# Mutations in a nanobody directed at a Bifidobacteriaceae toxin

A phenylalanine on one strand of the target, a toxin from Bifidobacteriaceae, drew together side chains from the starting nanobody's CDR1 and CDR3. Around it lay a largely hydrophobic surface bordered by lysine-bearing loops. All structures and effects on binding were computed by a prediction model, not measured.

Target sequence: MAIRFDPKSAYKHFDEDHLNEEEILKAMAKPIWFALVDPNDVSNPPSSKGTVVALVICLRHPGAWQDDLIEVLARPQGKDFLVFHVEHLTDKWFKYWKRWGK

Starting nanobody: QVQLQESGGGLVQAGGSLRLSCAASGQLSSNAYMGWFRQAPGKEREFVALIRLGGGRTYYADSVQGRFTISRDNAETTVYLQMNSLKPEDTAVYYCAAIDPPSTSSGGLYVYWGQGTQVTVSS

Folding the sequences together gives this model.
Amino acid sequence: MAIRFDPKSAYKHFDEDHLNEEEILKAMAKPIWFALVDPNDVSNPPSSKGTVVALVICLRHPGAWQDDLIEVLARPQGKDFLVFHVEHLTDKWFKYWKRWGK
Amino acid sequence: QVQLQESGGGLVQAGGSLRLSCAASGQLSSNAYMGWFRQAPGKEREFVALIRLGGGRTYYADSVQGRFTISRDNAETTVYLQMNSLKPEDTAVYYCAAIDPPSTSSGGLYVYWGQGTQVTVSS
Repeated sequence: MAIRFDPKSAYKHFDEDHLNEEEILKAMAKPIWFALVDPNDVSNPPSSKGTVVALVICLRHPGAWQDDLIEVLARPQGKDFLVFHVEHLTDKWFKYWKRWGK
Repeated sequence: QVQLQESGGGLVQAGGSLRLSCAASGQLSSNAYMGWFRQAPGKEREFVALIRLGGGRTYYADSVQGRFTISRDNAETTVYLQMNSLKPEDTAVYYCAAIDPPSTSSGGLYVYWGQGTQVTVSS
């Protein structure tokens, strides 16, 4: 199993949020929260309806700042997961986490 | 390490039904998901159905919505896929899948795959 980044969409916020792949992969190994979400709840999915989306909320790095959370969205592609979105944690997915994160 | 064992595949006439089972051995959290993907010859493996082990929320591909039902056995980590109104385009190898939350033990986002069971729907 491998995690790959979609070249068309995954890097959209990298410059603005100062992100890099190595940091994100390390962060995902120690998630704060994980869920599969309905693709219809994703604002701009790269694939058609009828798939699932994995949401991983994690600390950007193992640091002292509890507000430095990122959201990672990935979908299955073949045997792998394809990351198509990474951003600092948005209010939308924070609320989703709090609603479903019992 | 989680191991998955599928059963229930076979040959069936269009309009017929089959029930697939998948038993998991090993530890899965209540936040894990189990279900099926399928792969037809020359195509990529595609999502069919998933159920969350805690709480039972279900997810279906559009192509099977209303025809397939995923369920689980609370006493054992076993999930079932009831496939009704089968069509020739449902012909594929069906793979059981388990998606466990990333943890220090798993080291990331992982999918565990079964060996697959053939479903063939003839017209």

Numbering is sequential along each chain, not by antibody convention. Each candidate was made from the current lead, initially the starting nanobody, and all mutations were in the binder.

## Ser103 to Tyr and Gly107 to Arg

Mutating Ser103 to Tyr and Gly107 to Arg left predicted affinity about level, so the lead was unchanged. Both original CDR3 residues grazed target Ala29, and neither larger replacement found a lasting contact.

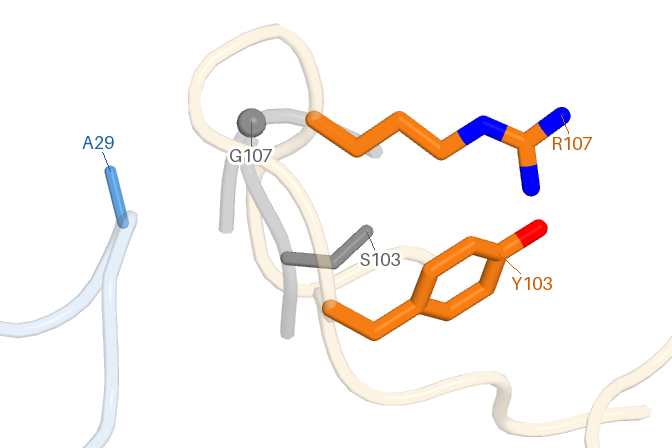
Ser103 to Tyr and Gly107 to Arg near target Ala29, with old side chains gray, new ones orange and target residues blue. Throughout, dashed lines are the polar contacts of just the one model drawn; the discussion ignores those that don't recur across predictions.

## Tyr59 to Glu

Tyr59 to Glu, in CDR2, was computed to be unfavorable. The tyrosine had hydrogen-bonded to the target's Leu36 backbone and rested against Leu36 and Val52. With glutamate, the complex could not be modelled reliably, probably because a short, charged side chain replaced neither interaction.

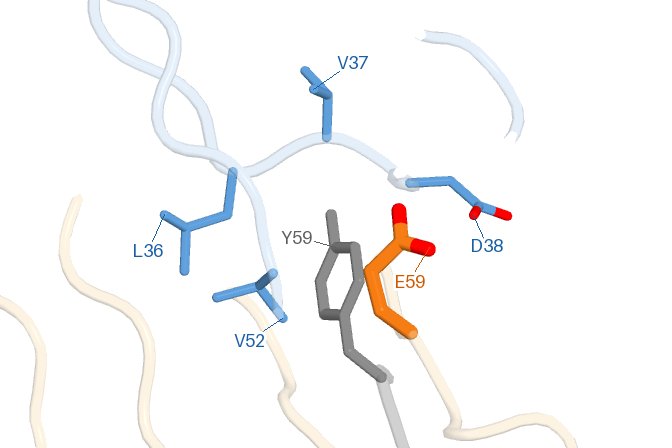
Tyr59 to Glu with target Leu36, Val37, Asp38 and Val52.

## Ser105 to Gly and Val111 to Arg

The candidate combining Ser105 to Gly and Val111 to Arg in CDR3 ranked worse, and its placement was uncertain. Ser105 had made no stable contact, whereas Val111 had touched target Phe81. A charge beside that ring may have been costly, although the mutations were not separated.

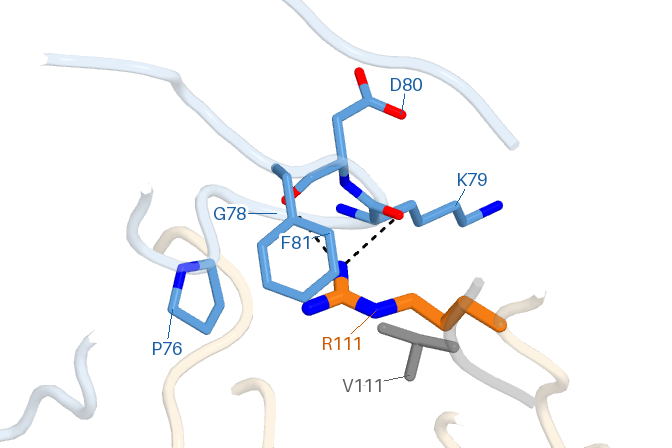
Val111 to Arg with target Pro76, Asp80 and Phe81.

## Tyr33 to Ala and Leu50 to Gln

Predicted affinity fell sharply with Tyr33 to Ala and Leu50 to Gln. In CDR1, Tyr33 had covered target Phe34, Ala35 and Leu36 and hydrogen-bonded to the Leu36 backbone; in CDR2, Leu50 had met target Val52. No dependable pose remained, plausibly because so much nonpolar surface was removed.

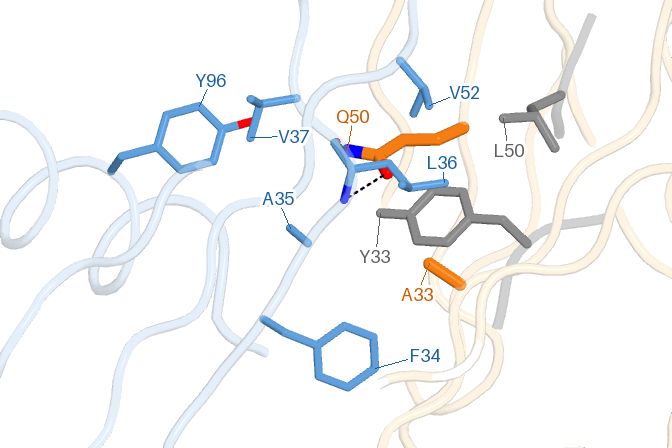
Tyr33 to Ala and Leu50 to Gln with target Phe34, Leu36 and Val52.

## Gly108 to Asp

Gly108 to Asp was expected to enhance affinity, and this candidate became the current lead. The CDR3 glycine had only brushed target Met28 and Ala29, whereas aspartate lay against target Lys30 and formed a salt bridge, a likely source of the gain.

The pose also shifted. Binder Leu50 reached target Leu36, and binder Leu109 gained contact with target Pro31 and a backbone hydrogen bond to Ala29. Binder Ile99 and Leu109 left target Phe81, and binder Pro102 left target Phe34.

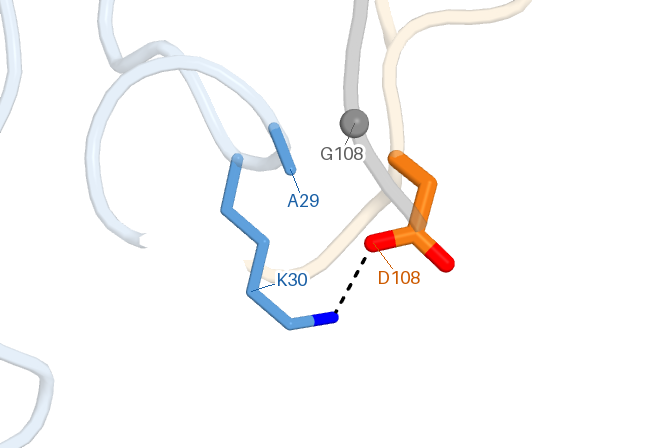
Gly108 to Asp near target Ala29 and Lys30, with the old binder laid onto the new pose.

## Ser29 to Tyr and Thr58 to Pro

Ser29 to Tyr in CDR1 with Thr58 to Pro in CDR2 lowered predicted affinity. Neither position engaged the target steadily before or after, suggesting an indirect effect. Binder Arg57 gained a salt bridge to target Asp38, while binder Asp108 lost its packing against target Lys30.

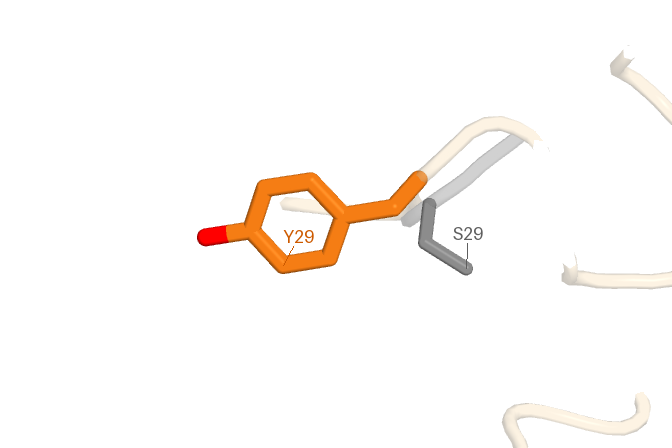
Ser29 to Tyr, with no target residue close enough to draw.

## Tyr33 to Trp and Leu109 to Trp

Tyr33 to Trp with Leu109 to Trp ranked far worse and gave no reliable complex. Both original residues had contacted target Phe34, and Leu109 in CDR3 also met target Pro31. Either bulky indole might have crowded this region.

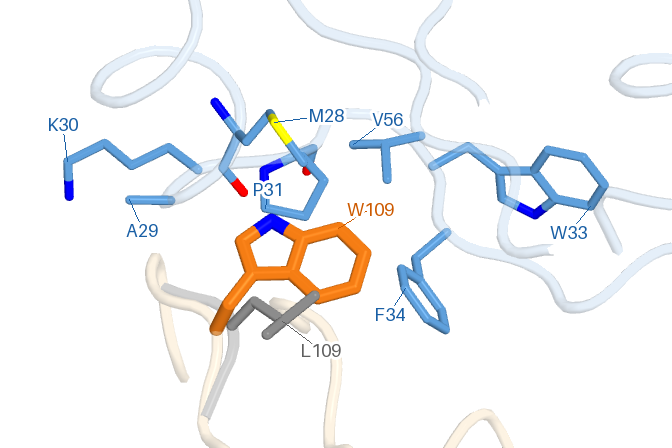
Leu109 to Trp, laid onto the earlier pose, near target Pro31 and Phe34.

## Tyr33 to Pro and Leu109 to Met

Tyr33 to Pro and Leu109 to Met were together computed to be strongly unfavorable, leaving the binder's position unresolved. Proline could not reproduce the tyrosine's hydrogen bond to target Leu36, and methionine may have fitted target Pro31 and Phe34 less well than leucine.

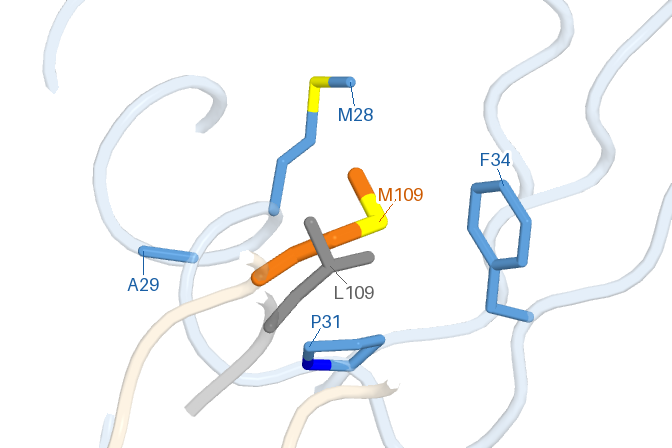
Leu109 to Met, laid onto the earlier pose, near target Pro31 and Phe34.

## Leu50 to Lys

Leu50 to Lys alone was expected to reduce affinity greatly. Leucine had sat against target Leu36, and lysine yielded no trustworthy pose. Burying a charge on this hydrophobic patch was the probable penalty.

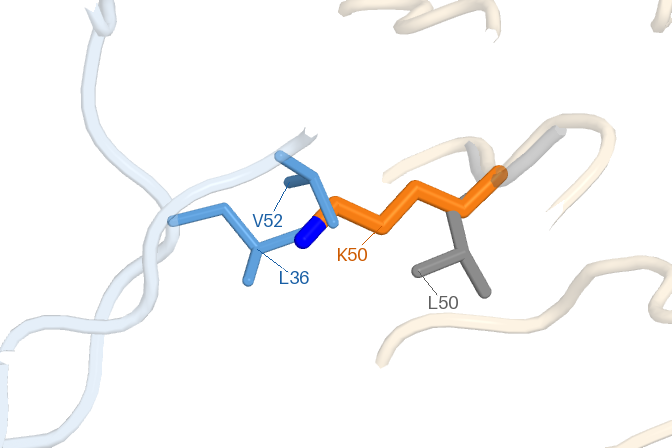
Leu50 to Lys, laid onto the earlier pose, with target Leu36 and Val52.

## Asp108 to Phe

With Asp108 to Phe, predicted affinity fell. The ring found target Ile3 but gave up the packing and salt bridge with target Lys30, and binder Phe47 lost target Pro76. The new hydrophobic contact apparently did not compensate.

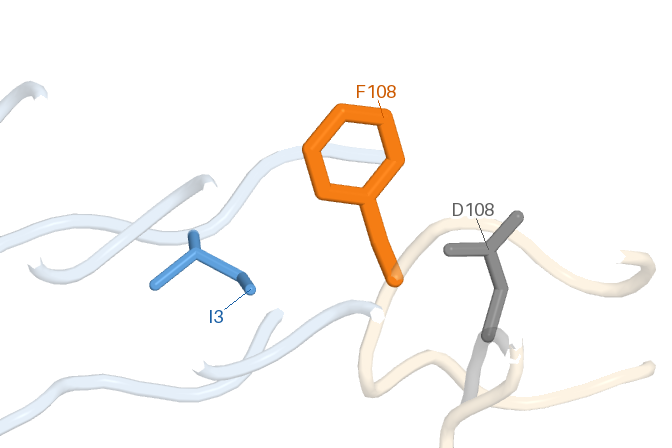
Asp108 to Phe near target Ile3, with the old binder laid onto the new pose.

## Tyr33 to Phe and Leu50 to Ile

Tyr33 to Phe with Leu50 to Ile ranked far worse, with no convincing pose. Both original residues had contacted target Leu36. Although the mutations were conservative, losing the hydrogen-bonding hydroxyl, moving the aliphatic branch, or both may have spoiled a close fit.

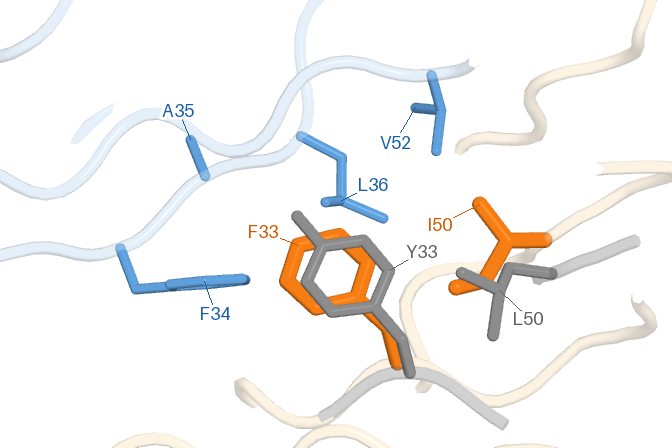
Tyr33 to Phe and Leu50 to Ile with target Phe34, Leu36 and Val52.

## Thr104 to Asp and Gly107 to Arg

Predicted affinity rose with Thr104 to Asp and Gly107 to Arg, and both CDR3 mutations joined Asp108 in the current lead. Asp104 lightly touched target Pro31 and Ile32, where threonine had no stable contact. Arg107, like glycine, only skimmed target Ala29 and Lys30, while binder Ser105 newly settled against Lys30. These small differences did not clearly explain the gain.

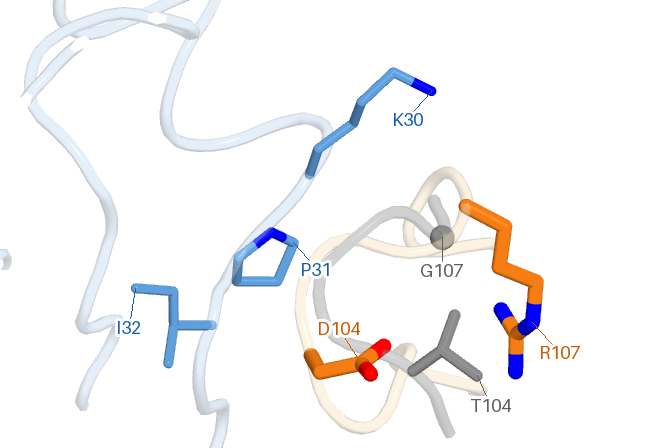
Thr104 to Asp and Gly107 to Arg with target Lys30, Pro31 and Ile32.

## Ile99 to Val and Asp108 to Tyr

Ile99 to Val with Asp108 to Tyr was computed to be highly unfavorable. Valine kept the CDR3 contact with target Phe34, but tyrosine exchanged target Lys30 for Ile3 and Leu25. The pose shifted, and binder Leu109 lost target Ala29 and Pro31 while regaining Phe81. As with Phe108, the aromatic ring may have drawn the loop away from the lysine, though valine could also have contributed.

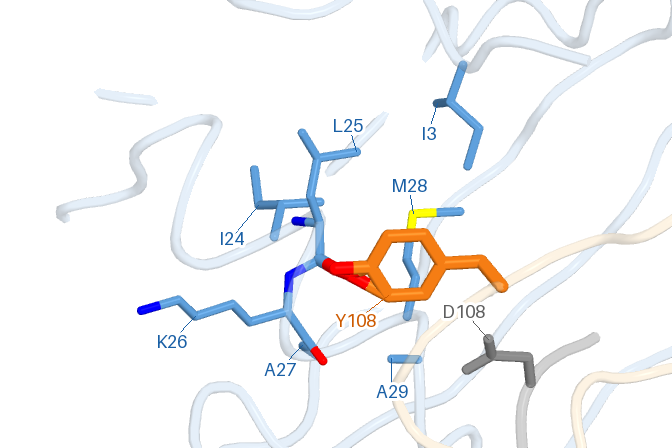
Asp108 to Tyr near target Ile3 and Leu25, with the old binder laid onto the new pose.

## Asp108 to Glu

Asp108 to Glu ranked about the same, and aspartate was retained. Glutamate still lay against target Lys30 without the salt bridge, and binder Phe47 gained target Thr51. An acidic group near the lysine may therefore have sufficed.

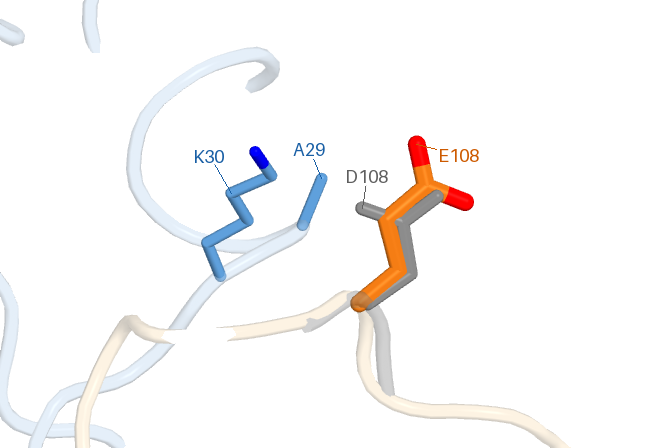
Asp108 to Glu with target Ala29 and Lys30.

## Arg107 to Gln and Val111 to Pro

Arg107 to Gln with Val111 to Pro caused a steep fall in predicted affinity. Glutamine kept only the faint contact with target Ala29. Proline reached target Met1, whereas Val111 had no steady partner in this lead. The pose moved and binder Leu109 lost target Pro31, perhaps because proline constrained the CDR3 backbone.

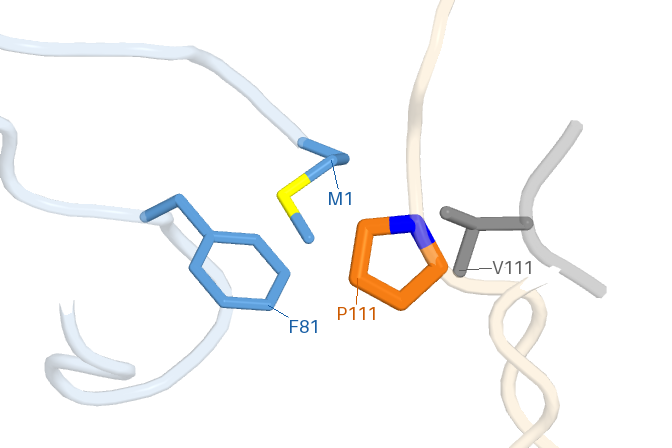
Val111 to Pro with target Met1 and Phe81.

## Tyr33 to Phe and Tyr59 to Gly

Tyr33 to Phe and Tyr59 to Gly were expected to reduce affinity severely, and no pose was well supported. The pair removed one tyrosine's hydroxyl and the other's entire side chain, which had covered target Leu36 and Val52. Either loss could have been responsible.

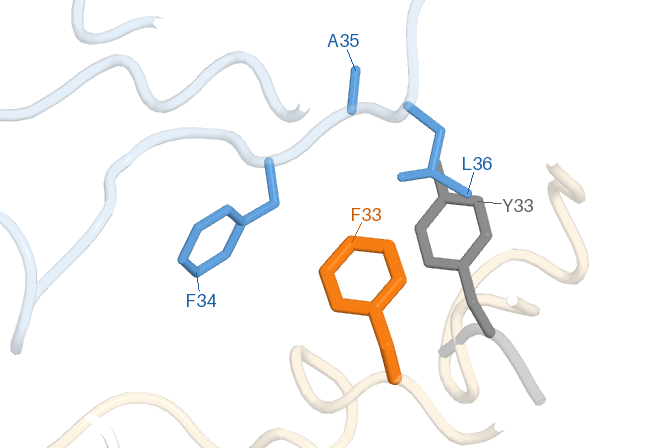
Tyr33 to Phe with target Phe34, Ala35 and Leu36.

## Ser105 to Gly and Val111 to Phe

Ser105 to Gly with Val111 to Phe was computed to be favorable, and both were kept. Unlike the disengaged valine, Phe111 nestled against target Pro76, Asp80 and Phe81. Position 105 gave up target Lys30 and moved its backbone hydrogen bond from target Pro31 to Ala29.

Binder Phe47, Leu50 and Ile99 gained target Thr51, Val52 and Phe81, respectively, while the binder's Asp108 salt bridge and Leu109 hydrogen bond disappeared. Gly105 had also accompanied the unfavorable Arg111, which pointed toward phenylalanine as the helpful change, but neither mutation was tested alone.

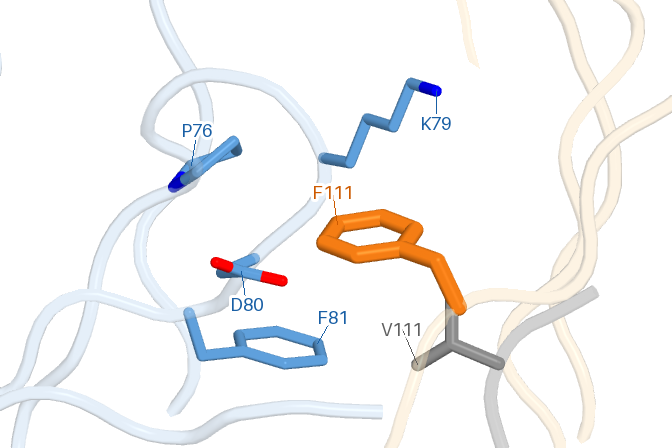
Val111 to Phe near target Pro76, Asp80 and Phe81, with the old binder laid onto the new pose.

## The final design

The best candidate carried Thr104 to Asp, Ser105 to Gly, Gly107 to Arg, Gly108 to Asp and Val111 to Phe, all in CDR3. It ranked far better than the start, with a confidently predicted interface.

Final nanobody: QVQLQESGGGLVQAGGSLRLSCAASGQLSSNAYMGWFRQAPGKEREFVALIRLGGGRTYYADSVQGRFTISRDNAETTVYLQMNSLKPEDTAVYYCAAIDPPSDGSRDLYFYWGQGTQVTVSS

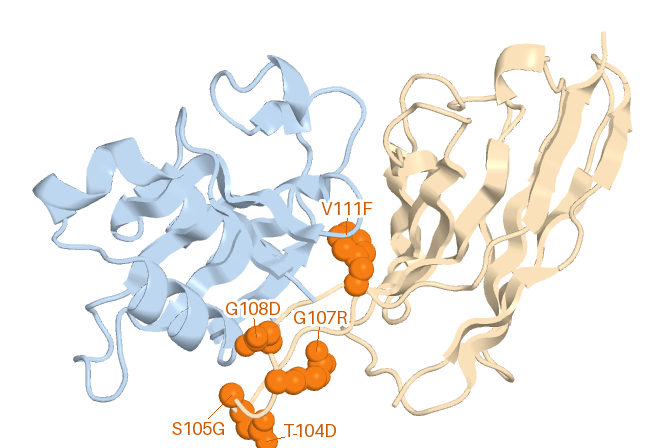
The final complex, with the target pale blue, the binder pale orange and mutated side chains as orange spheres.

## What the predictions favored

The predictions favored a preserved hydrophobic core against target Phe34, Leu36 and Val52: tyrosines at binder positions 33 and 59, each hydrogen-bonded to the target's Leu36 backbone, and leucine at 50. Every candidate altering these ranked worse, although Tyr33 was never mutated alone. Aliphatic binder residues Ile99 and Leu109 covered target Phe34 and Phe81.

Predicted gains came from CDR3, with an acidic residue at 108 near target Lys30, Asp104 paired with Arg107, and Gly105 paired with an aromatic Phe111 facing target Pro76 and Phe81. The predictions argued against lysine at 50, glutamate at 59 and aromatic rings at 108. On the weaker evidence of paired mutations, they also discouraged tryptophan or methionine at 109 and arginine or proline at 111.